# Tuning an antibody Fv against a bacterial cupin domain

The starting design was an antibody Fv, a paired VH and VL of 241 residues in all, with no well-defined place to sit on its target. That target was an (S)-ureidoglycine aminohydrolase cupin domain-containing protein from unclassified Elusimicrobiota, possibly just one domain of it. All structures and outcomes here were computed and remain untested by experiment.

Target: MEIKVIKADKALVKELGMDSWPVWESPVTEFDWHYDDNETCLFLEGSVTVKNGASETAIEAGDIAVFPKGLACRWQVHKAVKKHYFFGPVAEKLAAR

Starting design: VH: QVQLVQSGAEVKKPGSSVKVSCKASGGTSAYLYISWVRQAPGQGLEWMGWIKELSDKTNYAQKFQGRVIITADESSNTAYMELNSLKSEDTAVYYCAKIHESDTIFGPSYPGLYLAIWGQGTMVTVSS VL: DIVLTQTPLSLPVSLGDQASISCRSSQSLLDSNGNNYLHWYLQKPGQSPKLLIYKASNRDSGVPDRFSGSGSGTDFTLKISRVEAEDLGVYFCSQVDEDGRFTFGAGTKLELK

Backbone model:
């Protein structure tokens, strides 16, 4: 299962309106998660490792991450996270990358 | 944890300008969201404005509109406040503070903002 | 424009006293979800302000439980159940309006008799 991670830039953030998306916070913690829909995130603070089977994906502040619908994973939050998030179809510019 | 370190004290003449820096360090935040607040000797707190670096959005108090310029430099993780046309009544301690933007369901909400972490303050003295 | 009126402006106490500080808003700070967007800061002598209470009643991390915030709508109270020397200073209430503009009350100086 593929988690897409790219470095955000301000032009992309503004074009997609990510600043208008709701905000989520998490303390340092670990939890299992299953995605019933795609989630696109802009990480504002913190760092996390997301495990799906044998794969590990590191994500940190300044990253855009896309979690595909159907993903089953474990989050390991290393530094308290703050992110903008959106559930739904993945923007074409993120899908092409 | 996150610390805000401000530039040193300044002595200025009336009519000049001052630019105070506020460097964020020790945190994991990718983008600055910084408010500026001043306090004249023996007086209360007076909000000047803020910048949200993520969107390059600024908001200035009406009293300072036209005299204050608030900027942020992503590469140096530093916010700046420039106050022009200084007068003696601008003598004050100038604080930067990190804005906390908490959990939301429908998008960001301004009333939910608060000033979570404050810099040490920068004394600006305006005298002839 | 929203005006925050703090009373009293000066509150002389003895150590161990209970203290109560009022903040009144010219407009309701209660939203449709039940949040009251009134915040409290403490500025100790010679120091920067520090967050004490957010959203009327939530203590910031590390704030002792002798501090409690209460109130709703337009009337808010900060209480200290037993004043200690480290609690002396100036207490400010604050709000942010729908346009993102911050305001502060004039402050209440908690000082020894």

Numbering runs sequentially along each chain. Each variant was built on, and compared with, the best design so far, the incumbent.

## Heavy-chain S29Y and G107R

Swapping S29Y into CDR-H1 and G107R into CDR-H3 was predicted to destabilize the complex. Both replaced small residues with bulky ones, but neither design docked reliably, so no contact could explain the difference.

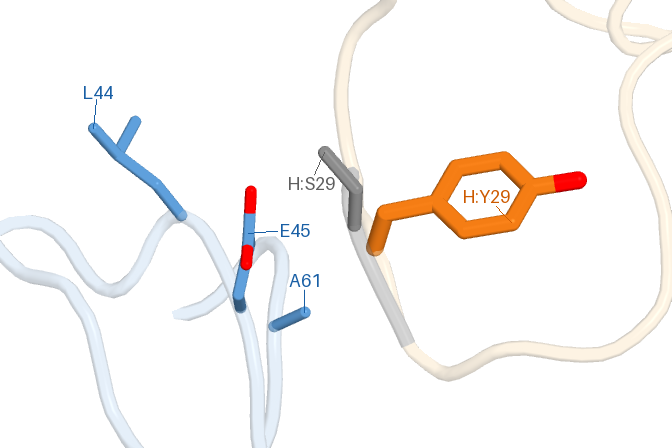
Heavy-chain S29Y near target L44, E45 and A61, with the old side chain gray, the new one orange and target residues blue. Throughout, dashed lines are the polar contacts of just the one model drawn; the text goes by what most predictions agree on, which may be fewer bonds.

## Heavy-chain L54F, H100Y and G107I

With L54F in CDR-H2 and H100Y and G107I in CDR-H3, the modelled interaction got weaker. The added aromatic and aliphatic surface found no definite site on the target.

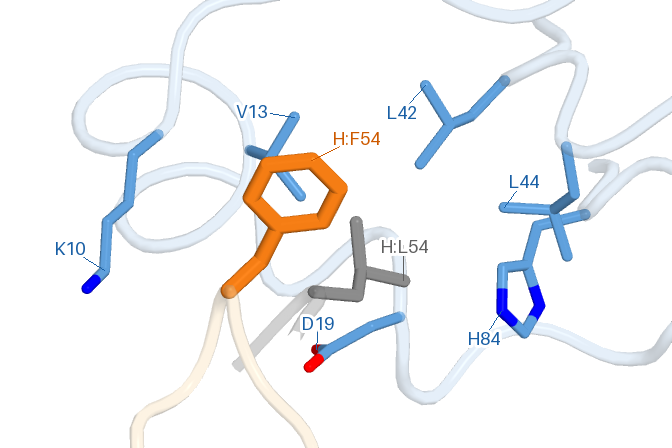
Heavy-chain L54F with target K10, V13, D19, L42, L44 and H84.

## Heavy-chain K98N and D103N

The CDR-H3 pair K98N and D103N came out behind in the prediction. Opposite charges gave way to neutral amides, and the placement stayed too uncertain to interpret.

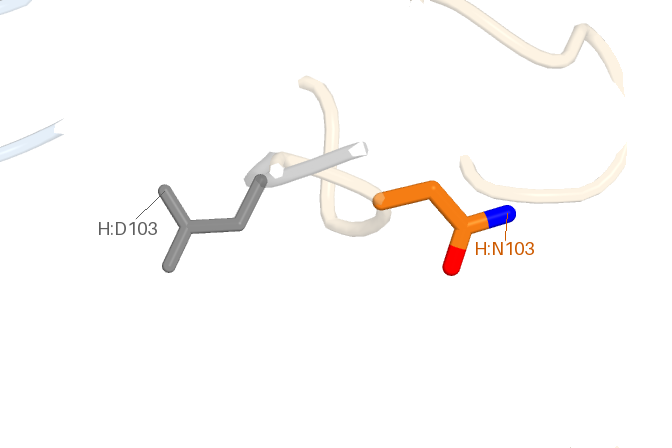
Heavy-chain D103N, with the old binder overlaid on the new pose and no target residue close enough to draw.

## Heavy-chain L54Y and S55A

L54Y and S55A, neighbours in CDR-H2, gave a predicted loss. One gained a phenolic ring and the other shed a hydroxyl, without the Fv settling anywhere.

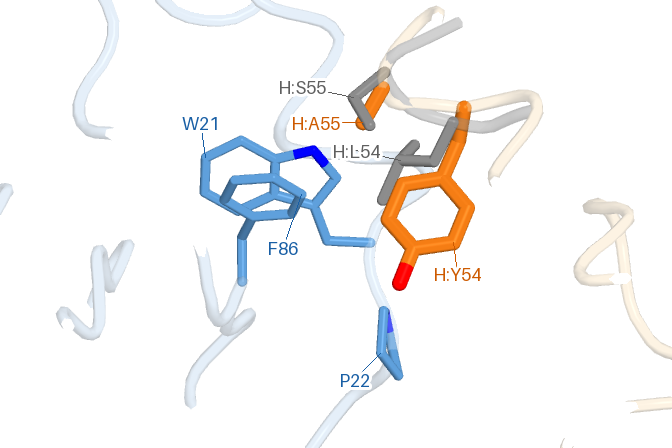
Heavy-chain L54Y and S55A with target W21, P22 and F86, the old binder overlaid on the new pose.

## Heavy-chain A30W and L54R

Combining A30W in CDR-H1 with L54R in CDR-H2 was inferior by the score. The large indole and added positive charge left the docking unresolved, and the starting design remained the incumbent.

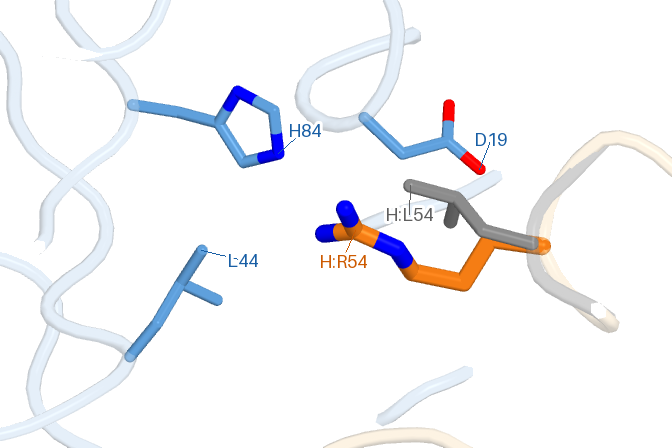
Heavy-chain L54R with target D19, L44 and H84, the old binder overlaid on the new pose.

## Heavy-chain K57R, S102G and S109K

K57R in CDR-H2, with S102G and S109K in CDR-H3, was predicted to stabilize the complex, and all three were carried forward. A defined pose now appeared. Heavy-chain R57 formed a salt bridge with target D19, while heavy-chain K109 lay against target S20 and hydrogen-bonded to it. Heavy-chain G102 only grazed target V23 and E25.

Arginine's broad guanidinium group suits a carboxylate and may have helped anchor the loop, though the three swaps could not be credited separately.

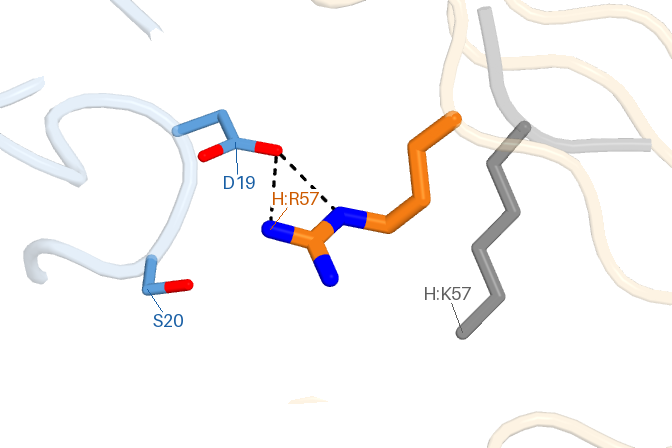
Heavy-chain K57R beside target D19 and S20.

## Heavy-chain Y31E and T104I

Y31E in CDR-H1 and T104I in CDR-H3 brought a large predicted loss, and the pose dissolved. Heavy-chain Y31 had rested on target L44 and G62, a surface better suited to a ring than a carboxylate. Heavy-chain T104 had bonded to the backbone of target V23 through both its main chain and its hydroxyl, a group isoleucine lacks. Either change could have been responsible.

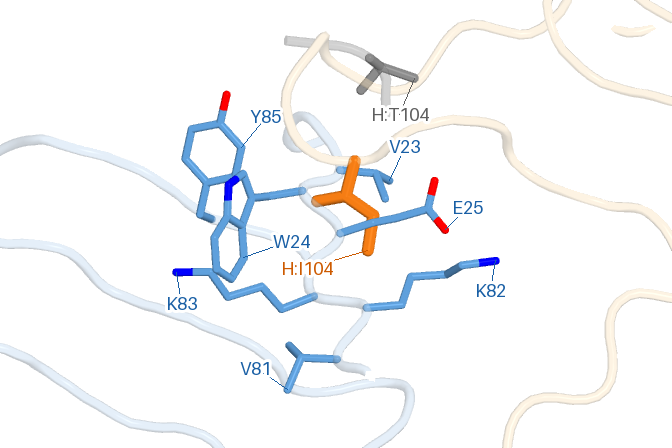
Heavy-chain T104I near target V23, W24, E25 and Y85, the variant overlaid on the earlier pose.

## Heavy-chain S29R, Y31H and S55D

S29R and Y31H in CDR-H1, together with S55D in CDR-H2, made the modelled interaction much weaker. No reliable docking survived. Heavy-chain S29 had leaned on target E45, and histidine offered a smaller, more polar ring where Y31 had covered target L44. Heavy-chain S55 had hydrogen-bonded to target D19, so aspartate there probably set two negative charges against each other.

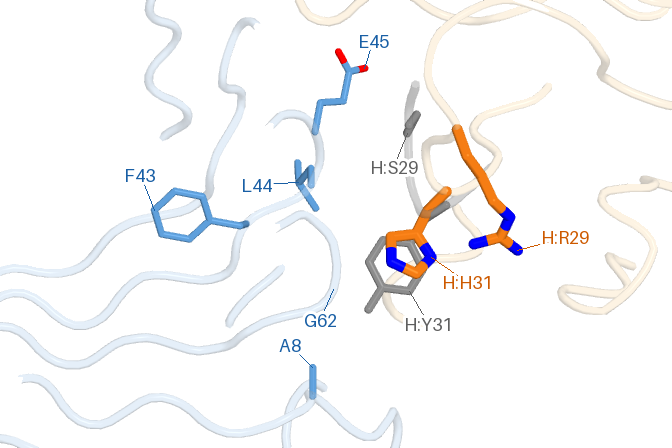
Heavy-chain Y31H and S29R near target L44, E45 and G62, the variant overlaid on the earlier pose.

## Heavy-chain Y31Q, L54F and H100S

The variant carrying Y31Q, L54F and H100S, one swap in each heavy-chain CDR, came out far behind in the prediction. Its placement was uncertain. Heavy-chain L54 had nestled among target V13, D19, L42 and L44, where phenylalanine may have been too bulky, and the tyrosine over target L44 was gone again. Heavy-chain H100 had merely brushed target E25 and K82, making it a less obvious cause.

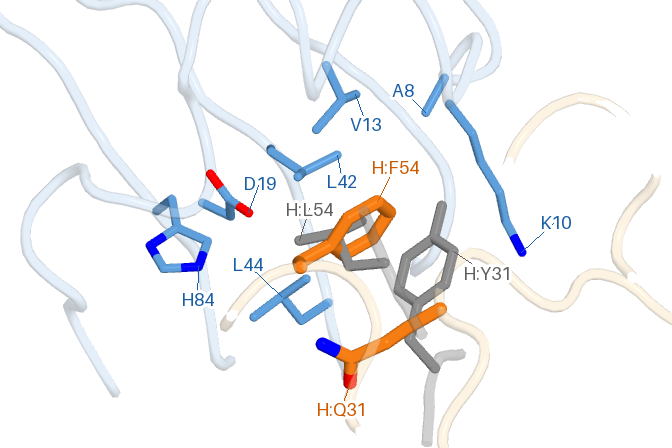
Heavy-chain L54F and Y31Q with target residues including V13, D19, L42 and L44.

## Heavy-chain E53D and G102S

E53D in CDR-H2 and G102S in CDR-H3 left the predicted interaction essentially unchanged, and the incumbent stayed. Heavy-chain residue 53 lost its backbone hydrogen bond to target K10, while serine at 102 skimmed target V23 and E25 just as glycine had.

Nearby contacts were traded, perhaps evenly. Heavy-chain Y31 left target G62 to pack against and hydrogen-bond with E45, which heavy-chain S29 released. The hydrogen bond to target H84 passed from heavy-chain K52 to Y33.

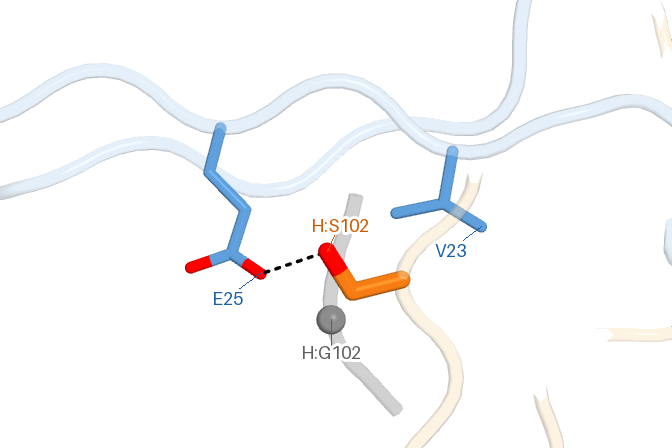
Heavy-chain G102S beside target V23 and E25.

## Heavy-chain S29K and S55R

S29K in CDR-H1 and S55R in CDR-H2 were predicted to destabilize the complex severely. On charge alone they looked reasonable, since the serines had touched target E45 and D19 respectively, yet the pose was lost. Long side chains may not have fitted where serine did, and target D19 already had heavy-chain R57 as a partner.

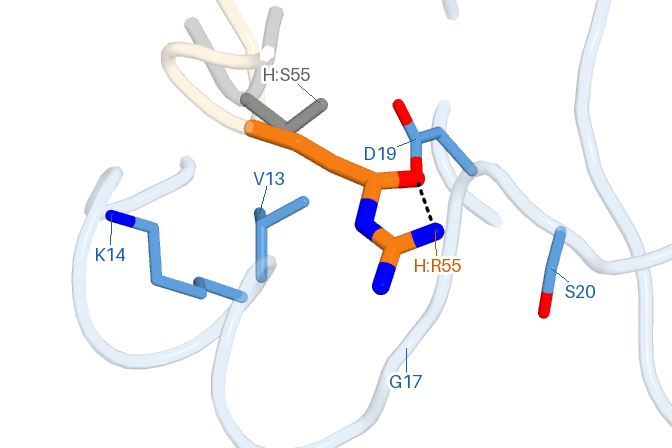
Heavy-chain S55R among target V13, K14, G17, D19 and S20.

## Heavy-chain S29G, L54N and T104K

With S29G, L54N and T104K, spread over the three heavy-chain CDRs, the design was far inferior by the score. It no longer docked convincingly. Glycine removed the side chain beside target E45, asparagine offered a polar amide to the greasy patch at target L42 and L44, and lysine lacked the hydroxyl that had reached the backbone of target V23. Their separate costs were unknown.

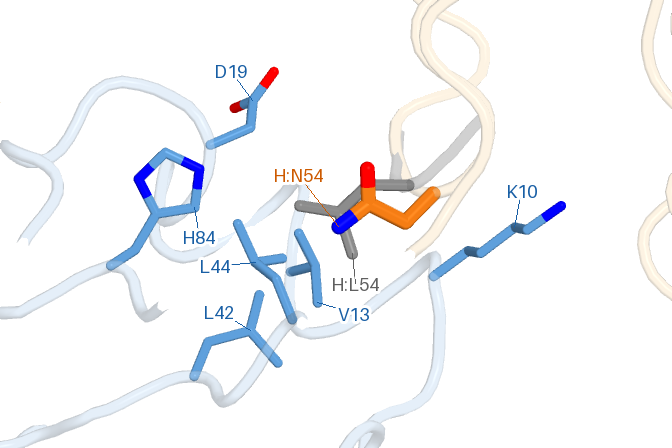
Heavy-chain L54N near target V13, D19, L42 and L44, the variant overlaid on the earlier pose.

## Heavy-chain E53D, H100S and E101R

E53D in CDR-H2, joined by H100S and E101R in CDR-H3, produced a large predicted loss. The pose went with it. Heavy-chain E101 had packed against target V23 and made a backbone hydrogen bond to K82, so arginine may have brought a positive charge too near that lysine. E53D had been tolerated earlier, which pointed toward the CDR-H3 pair, although H100S could not be excluded.

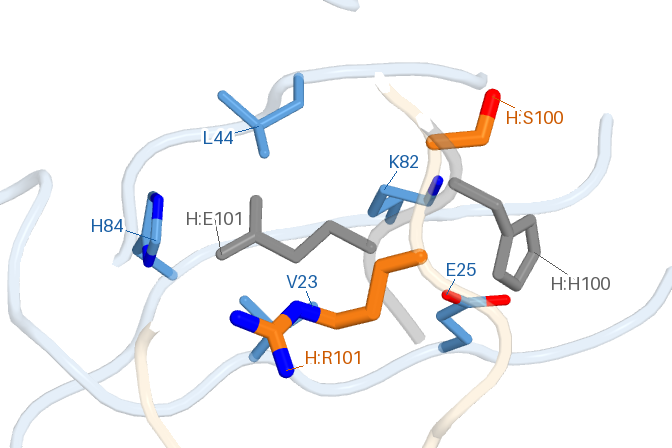
Heavy-chain E101R and H100S with target V23, E25, L44, K82 and H84.

## Heavy-chain L54V and G102S

L54V in CDR-H2 and G102S in CDR-H3 made the modelled interaction much stronger, and this variant became the incumbent. Valine kept the packing on target L42 and L44 but withdrew from V13 and D19. The restored serine at 102 only brushed target V23.

Heavy-chain R57 gained a hydrogen bond to the backbone of target K14, and heavy-chain T104 gained one from its own backbone to target Y85. Meanwhile heavy-chain E53 lost its backbone bond to target K10, and heavy-chain I105 eased off target W24 and Y85.

A shorter hydrophobic residue may have let CDR-H2 seat better. Because G102S had appeared in a neutral variant, valine was the likelier contributor, but it was never tested alone.

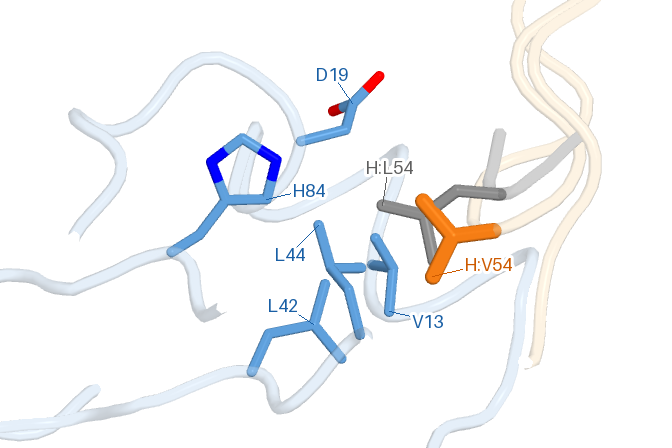
Heavy-chain L54V with target V13, D19, L42, L44 and H84.

## Heavy-chain R57Q and K109R

R57Q in CDR-H2 and K109R in CDR-H3 came out behind in the prediction. Glutamine barely reached target D19, giving up both the salt bridge and the bond to the backbone of target K14. Arginine at 109 lay against target S20, where the lysine by then had no steady contact.

Heavy-chain D56 picked up packing on target K10 and heavy-chain I105 on Y85, but framework heavy-chain E74 lost its salt bridge to K10, and heavy-chain T104 its bond to Y85. The missing charge pairs plausibly outweighed the new packing.

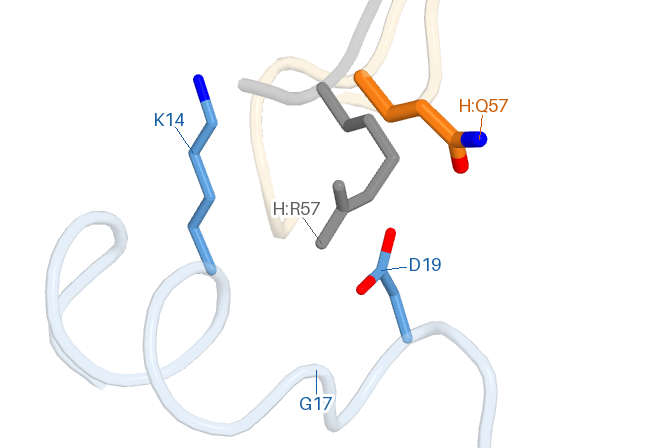
Heavy-chain R57Q beside target K14, G17 and D19.

## Heavy-chain I105D and light-chain D99N

Heavy-chain I105D in CDR-H3 and light-chain D99N in CDR-L3 gave a predicted gain, and both were kept. The contacts did not explain it. Isoleucine had just grazed target P22 and Y85, and aspartate just grazed V23 and Y85. Light-chain residue 99 made no lasting target contact in either form, and heavy-chain T104 lost its backbone bond to target Y85.

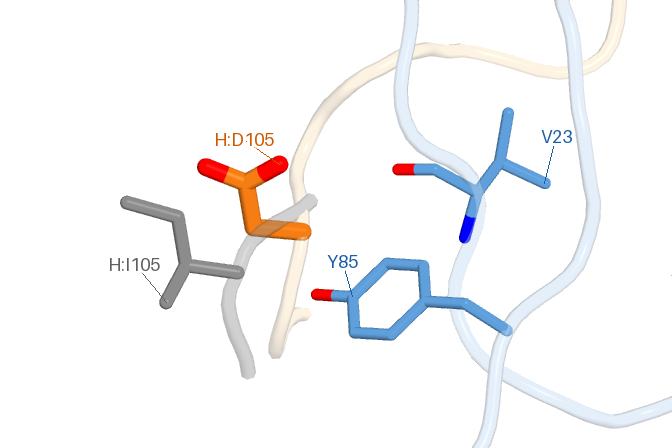
Heavy-chain I105D near target V23 and Y85.

## Heavy-chain E53W, V54Q and D103H

E53W and V54Q in CDR-H2, with D103H in CDR-H3, were predicted to destabilize the complex greatly. The Fv lost its defined position. Tryptophan could not replace the salt bridge from heavy-chain E53 to target K10, and glutamine was a polar substitute for the valine on target L42 and L44. Heavy-chain D103 had hydrogen-bonded with target E25 despite their like charges. Any relief of that repulsion was not enough to rescue the variant.

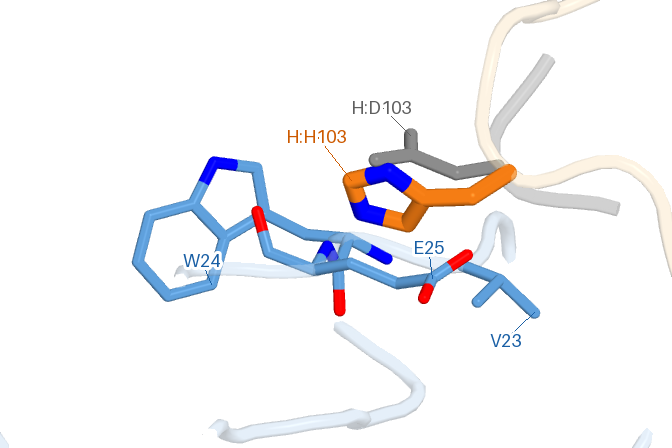
Heavy-chain D103H near target V23, W24 and E25, the variant overlaid on the earlier pose.

## The final design and what the target wants

The best design carried heavy-chain L54V, K57R, I105D and S109K and light-chain D99N, with heavy-chain position 102 back at serine. It was far superior to the start by the score, and its predicted interface was well defined.

Final design: VH: QVQLVQSGAEVKKPGSSVKVSCKASGGTSAYLYISWVRQAPGQGLEWMGWIKEVSDRTNYAQKFQGRVIITADESSNTAYMELNSLKSEDTAVYYCAKIHESDTDFGPKYPGLYLAIWGQGTMVTVSS VL: DIVLTQTPLSLPVSLGDQASISCRSSQSLLDSNGNNYLHWYLQKPGQSPKLLIYKASNRDSGVPDRFSGSGSGTDFTLKISRVEAEDLGVYFCSQVDENGRFTFGAGTKLELK

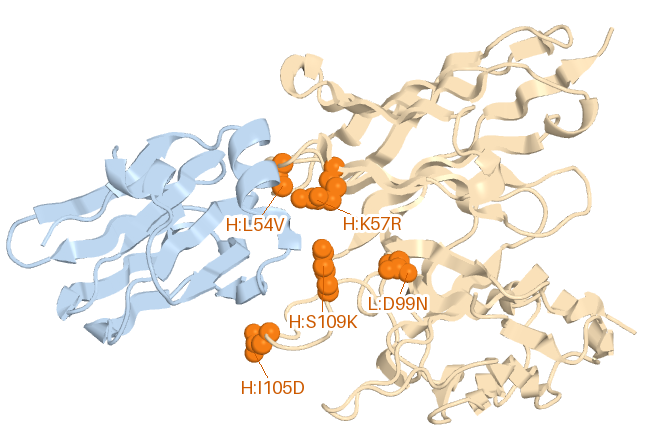
The whole final complex, target pale blue and binder pale orange, with side chains that differ from the start as orange spheres.

The predictions favored a heavy-chain interface with a compact hydrophobic centre and charge pairs around it. Target L42 and L44 suited a small nonpolar residue, valine at heavy-chain 54. Heavy-chain Y31 covered target L44 and G62, A30 paired backbone to backbone with L44, and T28 and S29 met target E45.

Around that centre, target D19 favored arginine at heavy-chain 57, supported by K52 and a small hydroxyl at 55. Target K10 drew acidic partners, heavy-chain E53, D56 and E74. In CDR-H3, heavy-chain E101 and D103 used their backbones to hold target K82 and E25 respectively, while K109 rested on target S20.

The predictions disfavored variants with aromatic or polar residues at heavy-chain 54, a charge at 55, long side chains at 29, or replacements for Y31, R57, E101, D103 or T104. Since every variant combined swaps, these are patterns rather than isolated effects. Overall, the modelled interface favored modest changes that preserved its packing and salt bridges over added bulk.